How does an antibody grip a surface made largely of β-strands, where small hydrophobic side chains lie among acids, bases and amides? It has to cover the nonpolar patches while giving polar groups a substitute for the water they lose. The target here is a phosphotransferase system IIA component from Vibrio.

Target: MVIQFKSGKIILTPHEVVVRLGDTNFATLQADADMITLMTNGANIMIANGSGSKWSIKLDDETQLQTIAQTLGCDVL

Starting antibody Fv: VH: QVQLVQSGAEVKKPGASVKVSCKASGYTYTRLYIHWVRQAPGQGLEWMGYIYLYRGDTKYNEKFKGKATMTSDTSASTAYMELSSLRSDDTAVYYCARPAPYDIVLEYWGQGTTVTVSS VL: DIVMTQSPSTLSASVGDRVTITCKASQSIEKVLAWYQQKPGKAPKLLISDASRLQSGVPSRFSGSGSGTEFTLTISSLQPDDFATYFCQQYLDEPFTFGQGTKLEIK

Predicted starting complex, target first:
Amino acid sequence: MVIQFKSGKIILTPHEVVVRLGDTNFATLQADADMITLMTNGANIMIANGSGSKWSIKLDDETQLQTIAQTLGCDVL
Amino acid sequence: QVQLVQSGAEVKKPGASVKVSCKASGYTYTRLYIHWVRQAPGQGLEWMGYIYLYRGDTKYNEKFKGKATMTSDTSASTAYMELSSLRSDDTAVYYCARPAPYDIVLEYWGQGTTVTVSS
Amino acid sequence: DIVMTQSPSTLSASVGDRVTITCKASQSIEKVLAWYQQKPGKAPKLLISDASRLQSGVPSRFSGSGSGTEFTLTISSLQPDDFATYFCQQYLDEPFTFGQGTKLEIK
Repeated sequence: MVIQFKSGKIILTPHEVVVRLGDTNFATLQADADMITLMTNGANIMIANGSGSKWSIKLDDETQLQTIAQTLGCDVL
Repeated sequence: QVQLVQSGAEVKKPGASVKVSCKASGYTYTRLYIHWVRQAPGQGLEWMGYIYLYRGDTKYNEKFKGKATMTSDTSASTAYMELSSLRSDDTAVYYCARPAPYDIVLEYWGQGTTVTVSS
Repeated sequence: DIVMTQSPSTLSASVGDRVTITCKASQSIEKVLAWYQQKPGKAPKLLISDASRLQSGVPSRFSGSGSGTEFTLTISSLQPDDFATYFCQQYLDEPFTFGQGTKLEIK
């Protein structure tokens, strides 16, 4: 599944999340799917706490966040 | 250089099965998904599914569940697709393809394997 | 399943012509669309990703545009090497469906 958002695109597979930033894919973030935490409460943030890197990305809206939550089966805080 | 090399053409009778191989070589430091795409004679492309080569996890197009079985041999860097209970309308070219790094779009393609099912 | 519909099915044109191929999705796929070129007896070749991103090594006469449900592939000045069949593919959601193809014939 792909989610296109203002800052780029998010690619969801059974094992990983990939974020590709900008129109030219100038940066790529990756994490295992089980390392993802989602935050609502006005933030709409996806947080990755992987073994080798930690990152967060702001989503455009809660709809994108809920789609990620449903696809990965992760909890929303 | 990235290469996908497929097994040779197959001629089968209805009711038989066939197993097509796709060997990946070249630089593969990222997680490797192998997609399978079918093309019937004179027709378009149909996405069949993918396998995560190094773990064997699969996703199938529902249309091909029960017809196609995808497996992998990680030690040989090889993906397999088996087609069961062959019918004449299974006659097609079967491609394996690999996405661009960190993407889904299919950048690298095998040469195709022609499977012909005739009585 | 997201249905991808291409038009026309066959297109005849002369070298130097500007040609346009259209792809329509049955629901919004945003910009999550690829274009492939396939020559007889060969595997497909990726031309464009994300509706408009030209792949490395693809001639600049190829361009893509569109968003939502309607997309176009344009060849600004047709060359003999461009004789082929062209496919669009959505990869927003599985199954990653292709259009039925457009055969470009050079007069």

Binder residues are marked VH or VL and numbered sequentially along each chain, not by an antibody scheme. All structures and binding effects here are computed, not measured. Each round alters the baseline, the best design so far, and only improvements carry forward.

## Round 1

Does VH D57T+I104Y with VL R53K bind more tightly or more loosely than the baseline?

Result: More loosely, by prediction. In the baseline, VH D57 hydrogen-bonds to target H15, VH I104 rests against target I11, and VL R53 hydrogen-bonds to the backbone of target D23. The variant cannot be placed reliably, so the cause is unresolved.

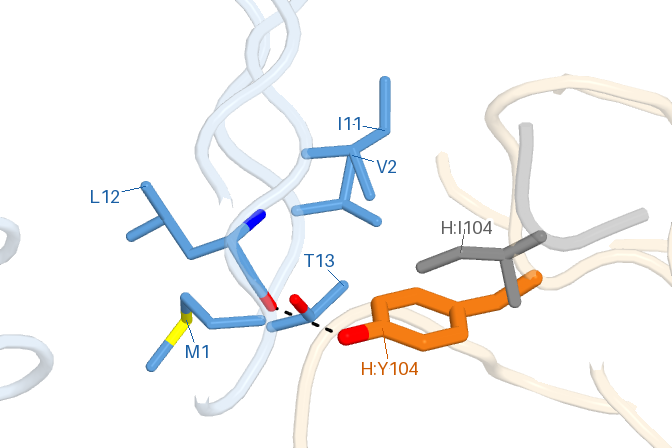
VH I104Y near target V2, I11 and T13, with the old side chain gray, the new one orange and target residues blue. Dashes in these pictures mark polar contacts in a single prediction; a bond that most other predictions lack is treated as absent in the text.

## Round 2

Is VH R31Y with VL R53N a better binder?

Result: No, it is predicted to be on par. VH Y31 trades salt bridges to target E16 and D32 for packing against H15 and E16 and a hydrogen bond to D32. VL N53 loses hold of the target, but new hydrogen bonds from VH Y29 and Y33 may compensate.

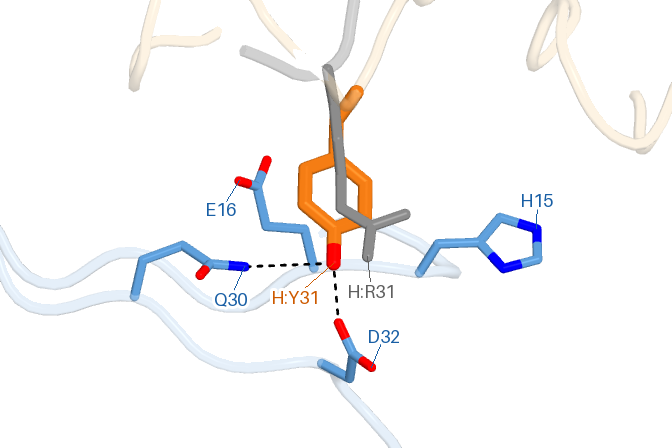
VH R31Y beside target H15, E16 and D32.

## Round 3

Tighter or looser after VL V32I+Y91R?

Result: Far looser, as modelled. VL V32 originally lies against target V2 and Q4, while VL Y91 only grazes the target. No dependable structure shows what either replacement does.

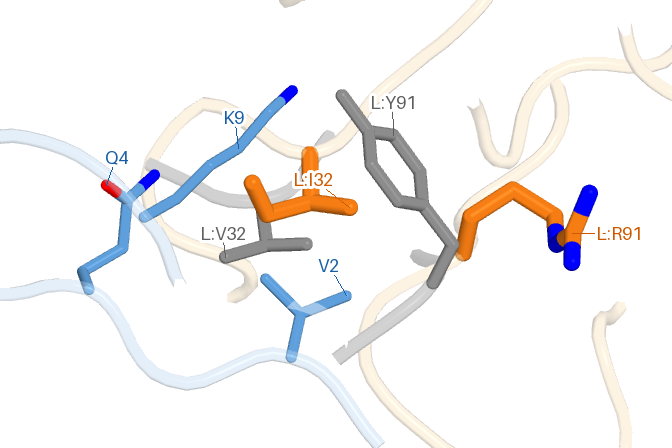
VL V32I+Y91R with target V2, Q4 and K9.

## Round 4

Does VH D57Q with VL D50Y strengthen or weaken binding?

Result: Predicted binding weakens greatly. Tyrosine cannot reproduce the salt bridge from VL D50 to target K9, and the acid facing target H15 also disappears. Lost charge pairing is a plausible cause, though the variant's placement is uncertain.

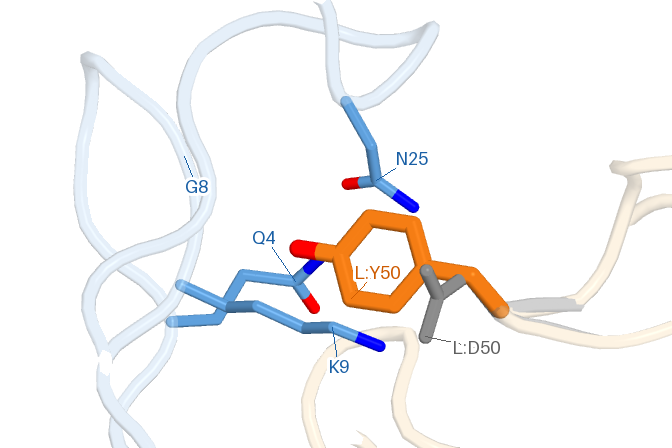
VL D50Y, laid onto the earlier design's pose, near target Q4, K9 and N25.

## Round 5

Is VL V32N an improvement?

Result: No, computed binding is about equal. Asparagine keeps the packing against target V2 and Q4 and adds a hydrogen bond to Q4. However, the backbone of VL K31 loses its own bond to that glutamine, perhaps cancelling the gain.

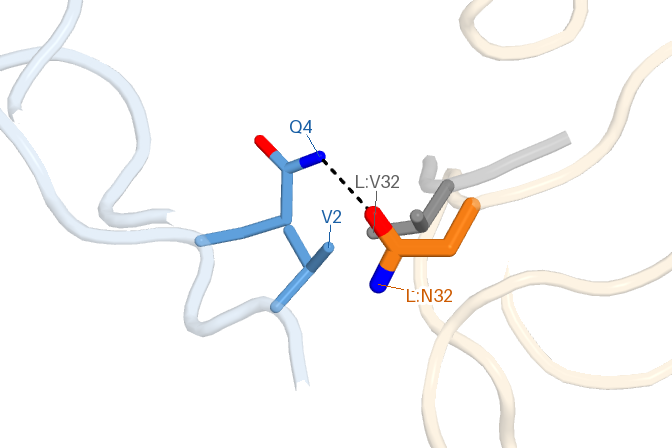
VL V32N beside target V2 and Q4.

## Round 6

Tighter or looser after VL L92K?

Result: Tighter, by prediction, making this the new baseline. The backbone-to-backbone hydrogen bond with target V2 survives, and leucine's packing gives way to a further bond to V2's backbone. Lysine's long, flexible hydrogen-bond donor seems to suit this accessible stretch of strand.

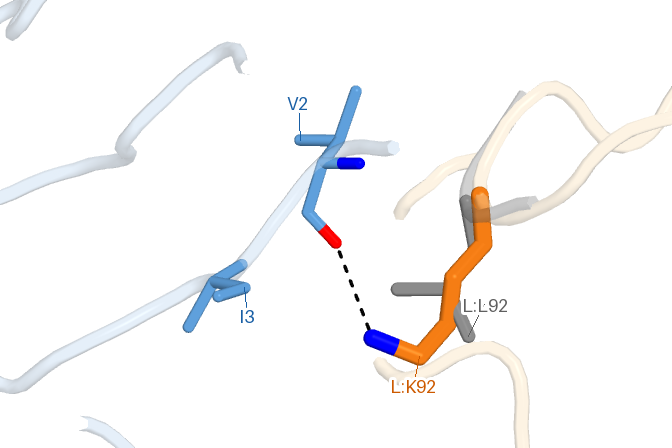
VL L92K beside target V2 and I3.

## Round 7

Does VH R31K+I104L bind more tightly or more loosely?

Result: More tightly, as modelled, and both replacements stay. VH K31 keeps the salt bridge to target D32 and lies against H15 and E16, though it no longer bridges to E16. VH L104 extends the packing from target I11 to M1 and V2. Broader nonpolar coverage may help, but neither replacement is tested alone.

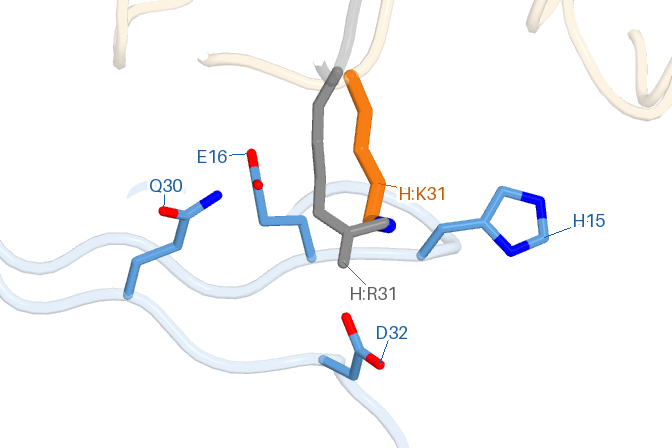
VH R31K near target H15, E16 and D32.

## Round 8

Is VH Y29F+K31R with VL K92L a better binder?

Result: No, it is predicted to be poorer. VH position 29 makes no lasting contact either way, and VH R31 regains the bridge to target E16. VL L92 gives up the extra bond to target V2, a likely cost given round 6.

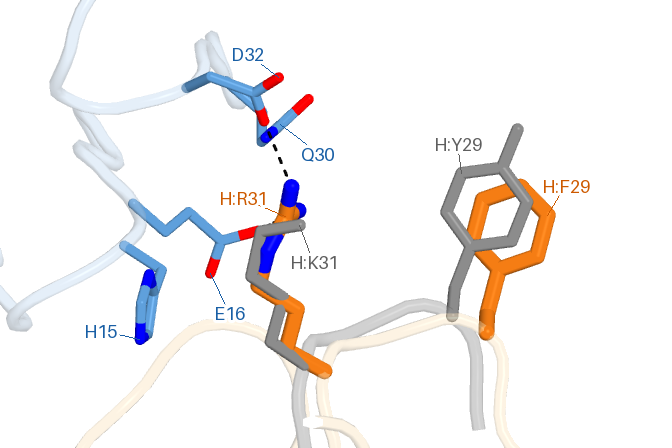
VH Y29F+K31R with target H15, E16 and D32.

## Round 9

Tighter or looser after VL V32H+K92E?

Result: Far looser, by computation, with no trustworthy structure. Both positions contact target V2 in the baseline. A charged glutamate side chain cannot donate a hydrogen bond as lysine does, but the histidine could also contribute.

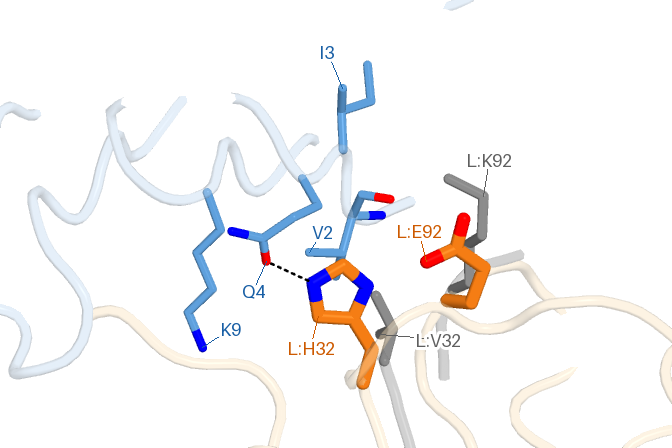
VL V32H+K92E near target V2, Q4 and K9.

## Round 10

Does VH K31R+D103P with VL Y91H strengthen or weaken binding?

Result: Expected binding weakens greatly. Proline removes the acid pairing VH D103 with target K9 and may distort its loop. With simultaneous replacements and no reliable geometry, the loss cannot be apportioned.

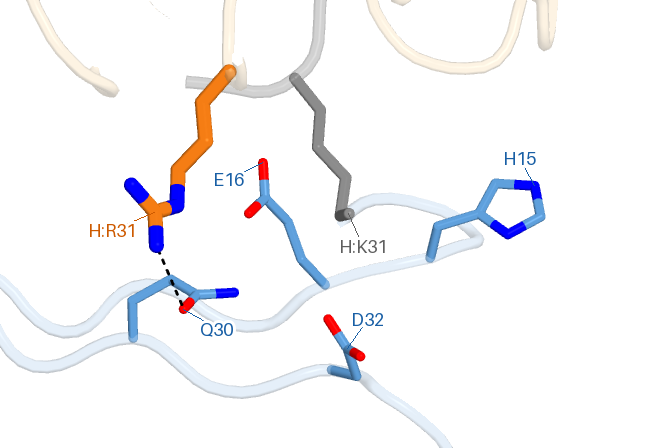
VH K31R beside target H15, E16 and D32.

## Round 11

Is VH L32V+R55K with VL E30S an improvement?

Result: Yes, a predicted one, and it becomes the baseline. VH position 32 stays off the target, VH K55 touches target H15 less than arginine does, and VL S30 still meets target Q4 but loses the bond to its backbone. These thinner contacts do not explain the gain.

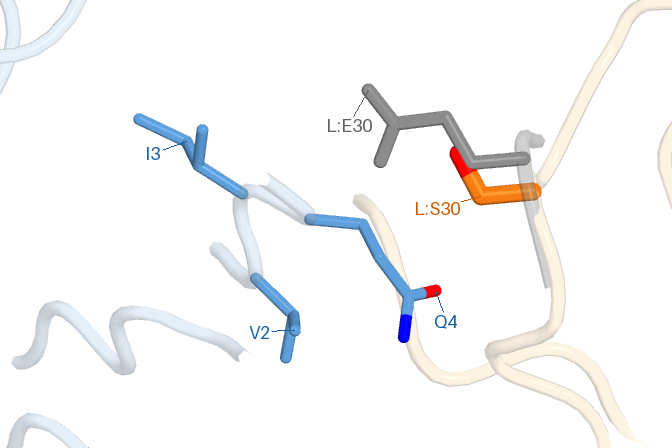
VL E30S near target V2, I3 and Q4.

## Round 12

Tighter or looser after VH Y102G?

Result: Looser, as modelled. Tyrosine spreads across target V18, R20, T28 and Q30, whereas glycine only skims the surface. Losing the ring's coverage probably matters, and the bridge from VH K31 to target D32 also goes.

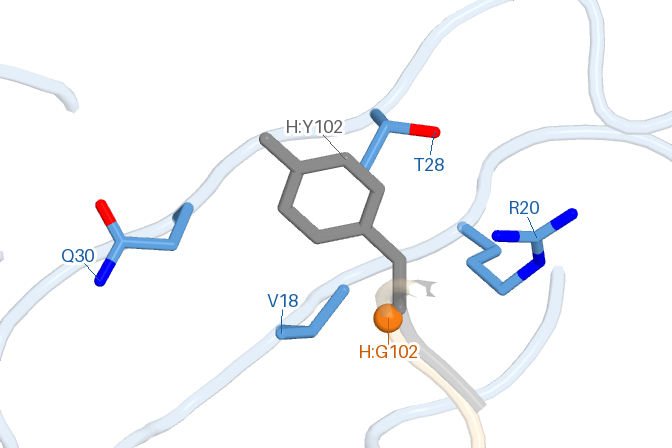
VH Y102G with target V18, R20, T28 and Q30.

## Round 13

Does VL Y91R alone bind more tightly or more loosely?

Result: Far more loosely, by prediction. Both side chains merely brush target V2, yet VH K31 loses target D32 and VH Y102 loses its packing against target R20. Tyrosine may support the surrounding loops, which could also account for round 3.

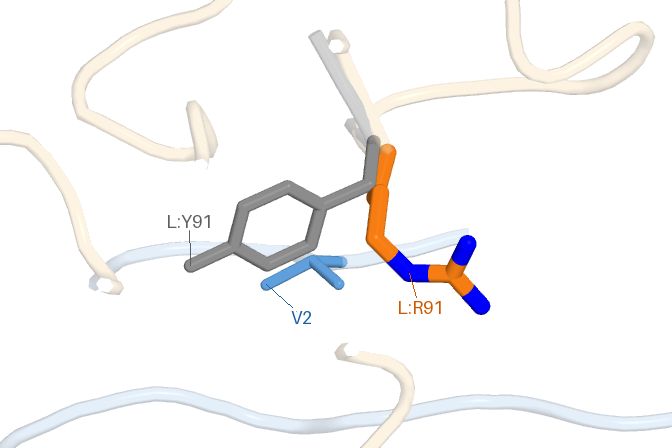
VL Y91R near target V2.

## Round 14

Is VH D57Y a better binder?

Result: No, its computed binding is poorer. Tyrosine lies against target P14 and H15 but lacks aspartate's hydrogen bond to H15. That polar pairing appears to be worth more than the added packing.

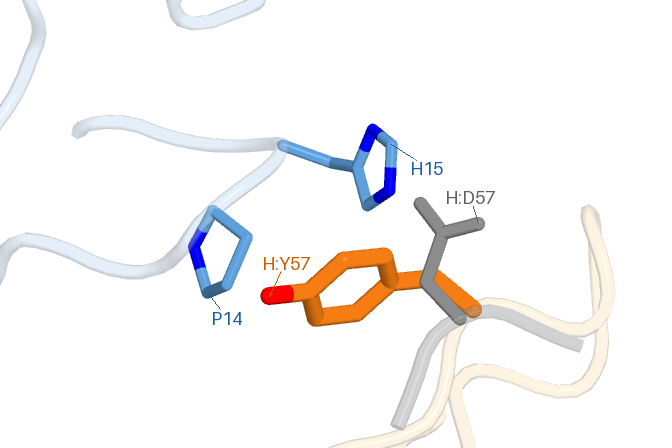
VH D57Y beside target P14 and H15.

## Round 15

Tighter or looser after VH Y33Q with VL V32Y?

Result: Tighter, as modelled, and both carry forward. VL Y32 spans target V2, Q4 and K9, where the baseline's valine reaches only V2. VH Q33 surrenders hydrogen bonds to target T13 and H15, while VH K31 and Y52 gain packing. The wider reach in VL may outweigh those losses, though it is not isolated.

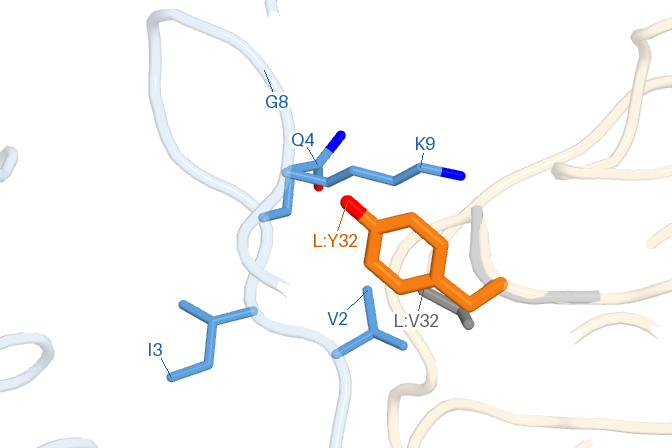
VL V32Y near target V2, Q4 and K9.

## Round 16

Does VL Y32V+R53K+K92L strengthen or weaken binding?

Result: Predicted binding weakens greatly. VL V32 falls short of target K9, and VL L92 keeps only the backbone pairing with target V2. VL K53 loses arginine's hold on target T24 and brings positive charge close to target R20. Each could contribute.

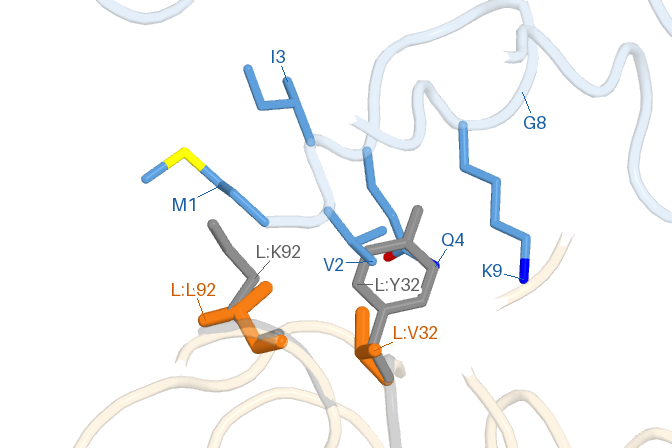
VL Y32V+K92L with target V2, Q4 and K9.

## What the predictions favor

The best design comes from round 15 and is predicted to bind far better than the start, with a confidently modelled interface. It carries VH R31K+L32V+Y33Q+R55K+I104L and VL E30S+V32Y+L92K.

Final design: VH: QVQLVQSGAEVKKPGASVKVSCKASGYTYTKVQIHWVRQAPGQGLEWMGYIYLYKGDTKYNEKFKGKATMTSDTSASTAYMELSSLRSDDTAVYYCARPAPYDLVLEYWGQGTTVTVSS VL: DIVMTQSPSTLSASVGDRVTITCKASQSISKYLAWYQQKPGKAPKLLISDASRLQSGVPSRFSGSGSGTEFTLTISSLQPDDFATYFCQQYKDEPFTFGQGTKLEIK

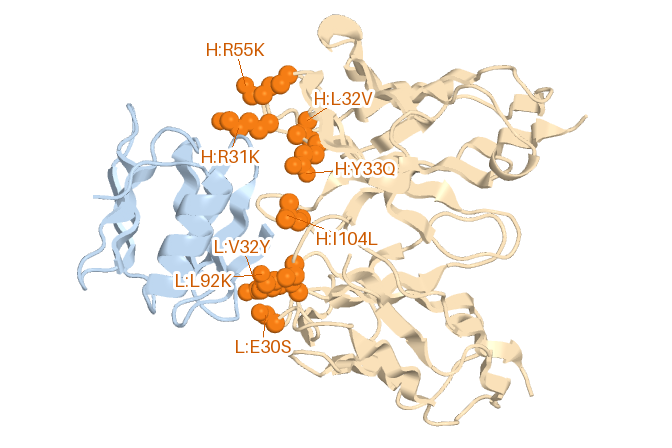
The whole final complex, target pale blue and binder pale orange, with side chains that differ from the start as orange spheres.

The predictions favor broad packing over the strands: aromatic VH Y102 across target V18, R20, T28 and Q30, aliphatic VH L104 against target V2 and I11, and aromatic VL Y32 over target V2, Q4 and K9.

Around that packing, they favor matched polar partners. The acids VH D103 and VL D50 meet target K9, with the former also reaching R20, and VH D57 hydrogen-bonds to target H15. The bases VH K31 and VL K31 pair with target D32 and D23 respectively, while VL K92 and R53 bond to the target backbone at V2 and T24.

Single replacements argue against stripping the ring from VH Y102, trading VH D57's hydrogen bond for bulk, or putting arginine at VL 91, however little that position touches. Combined replacements suggest, less firmly, keeping the acids facing target K9 and avoiding negative charge at VL 92.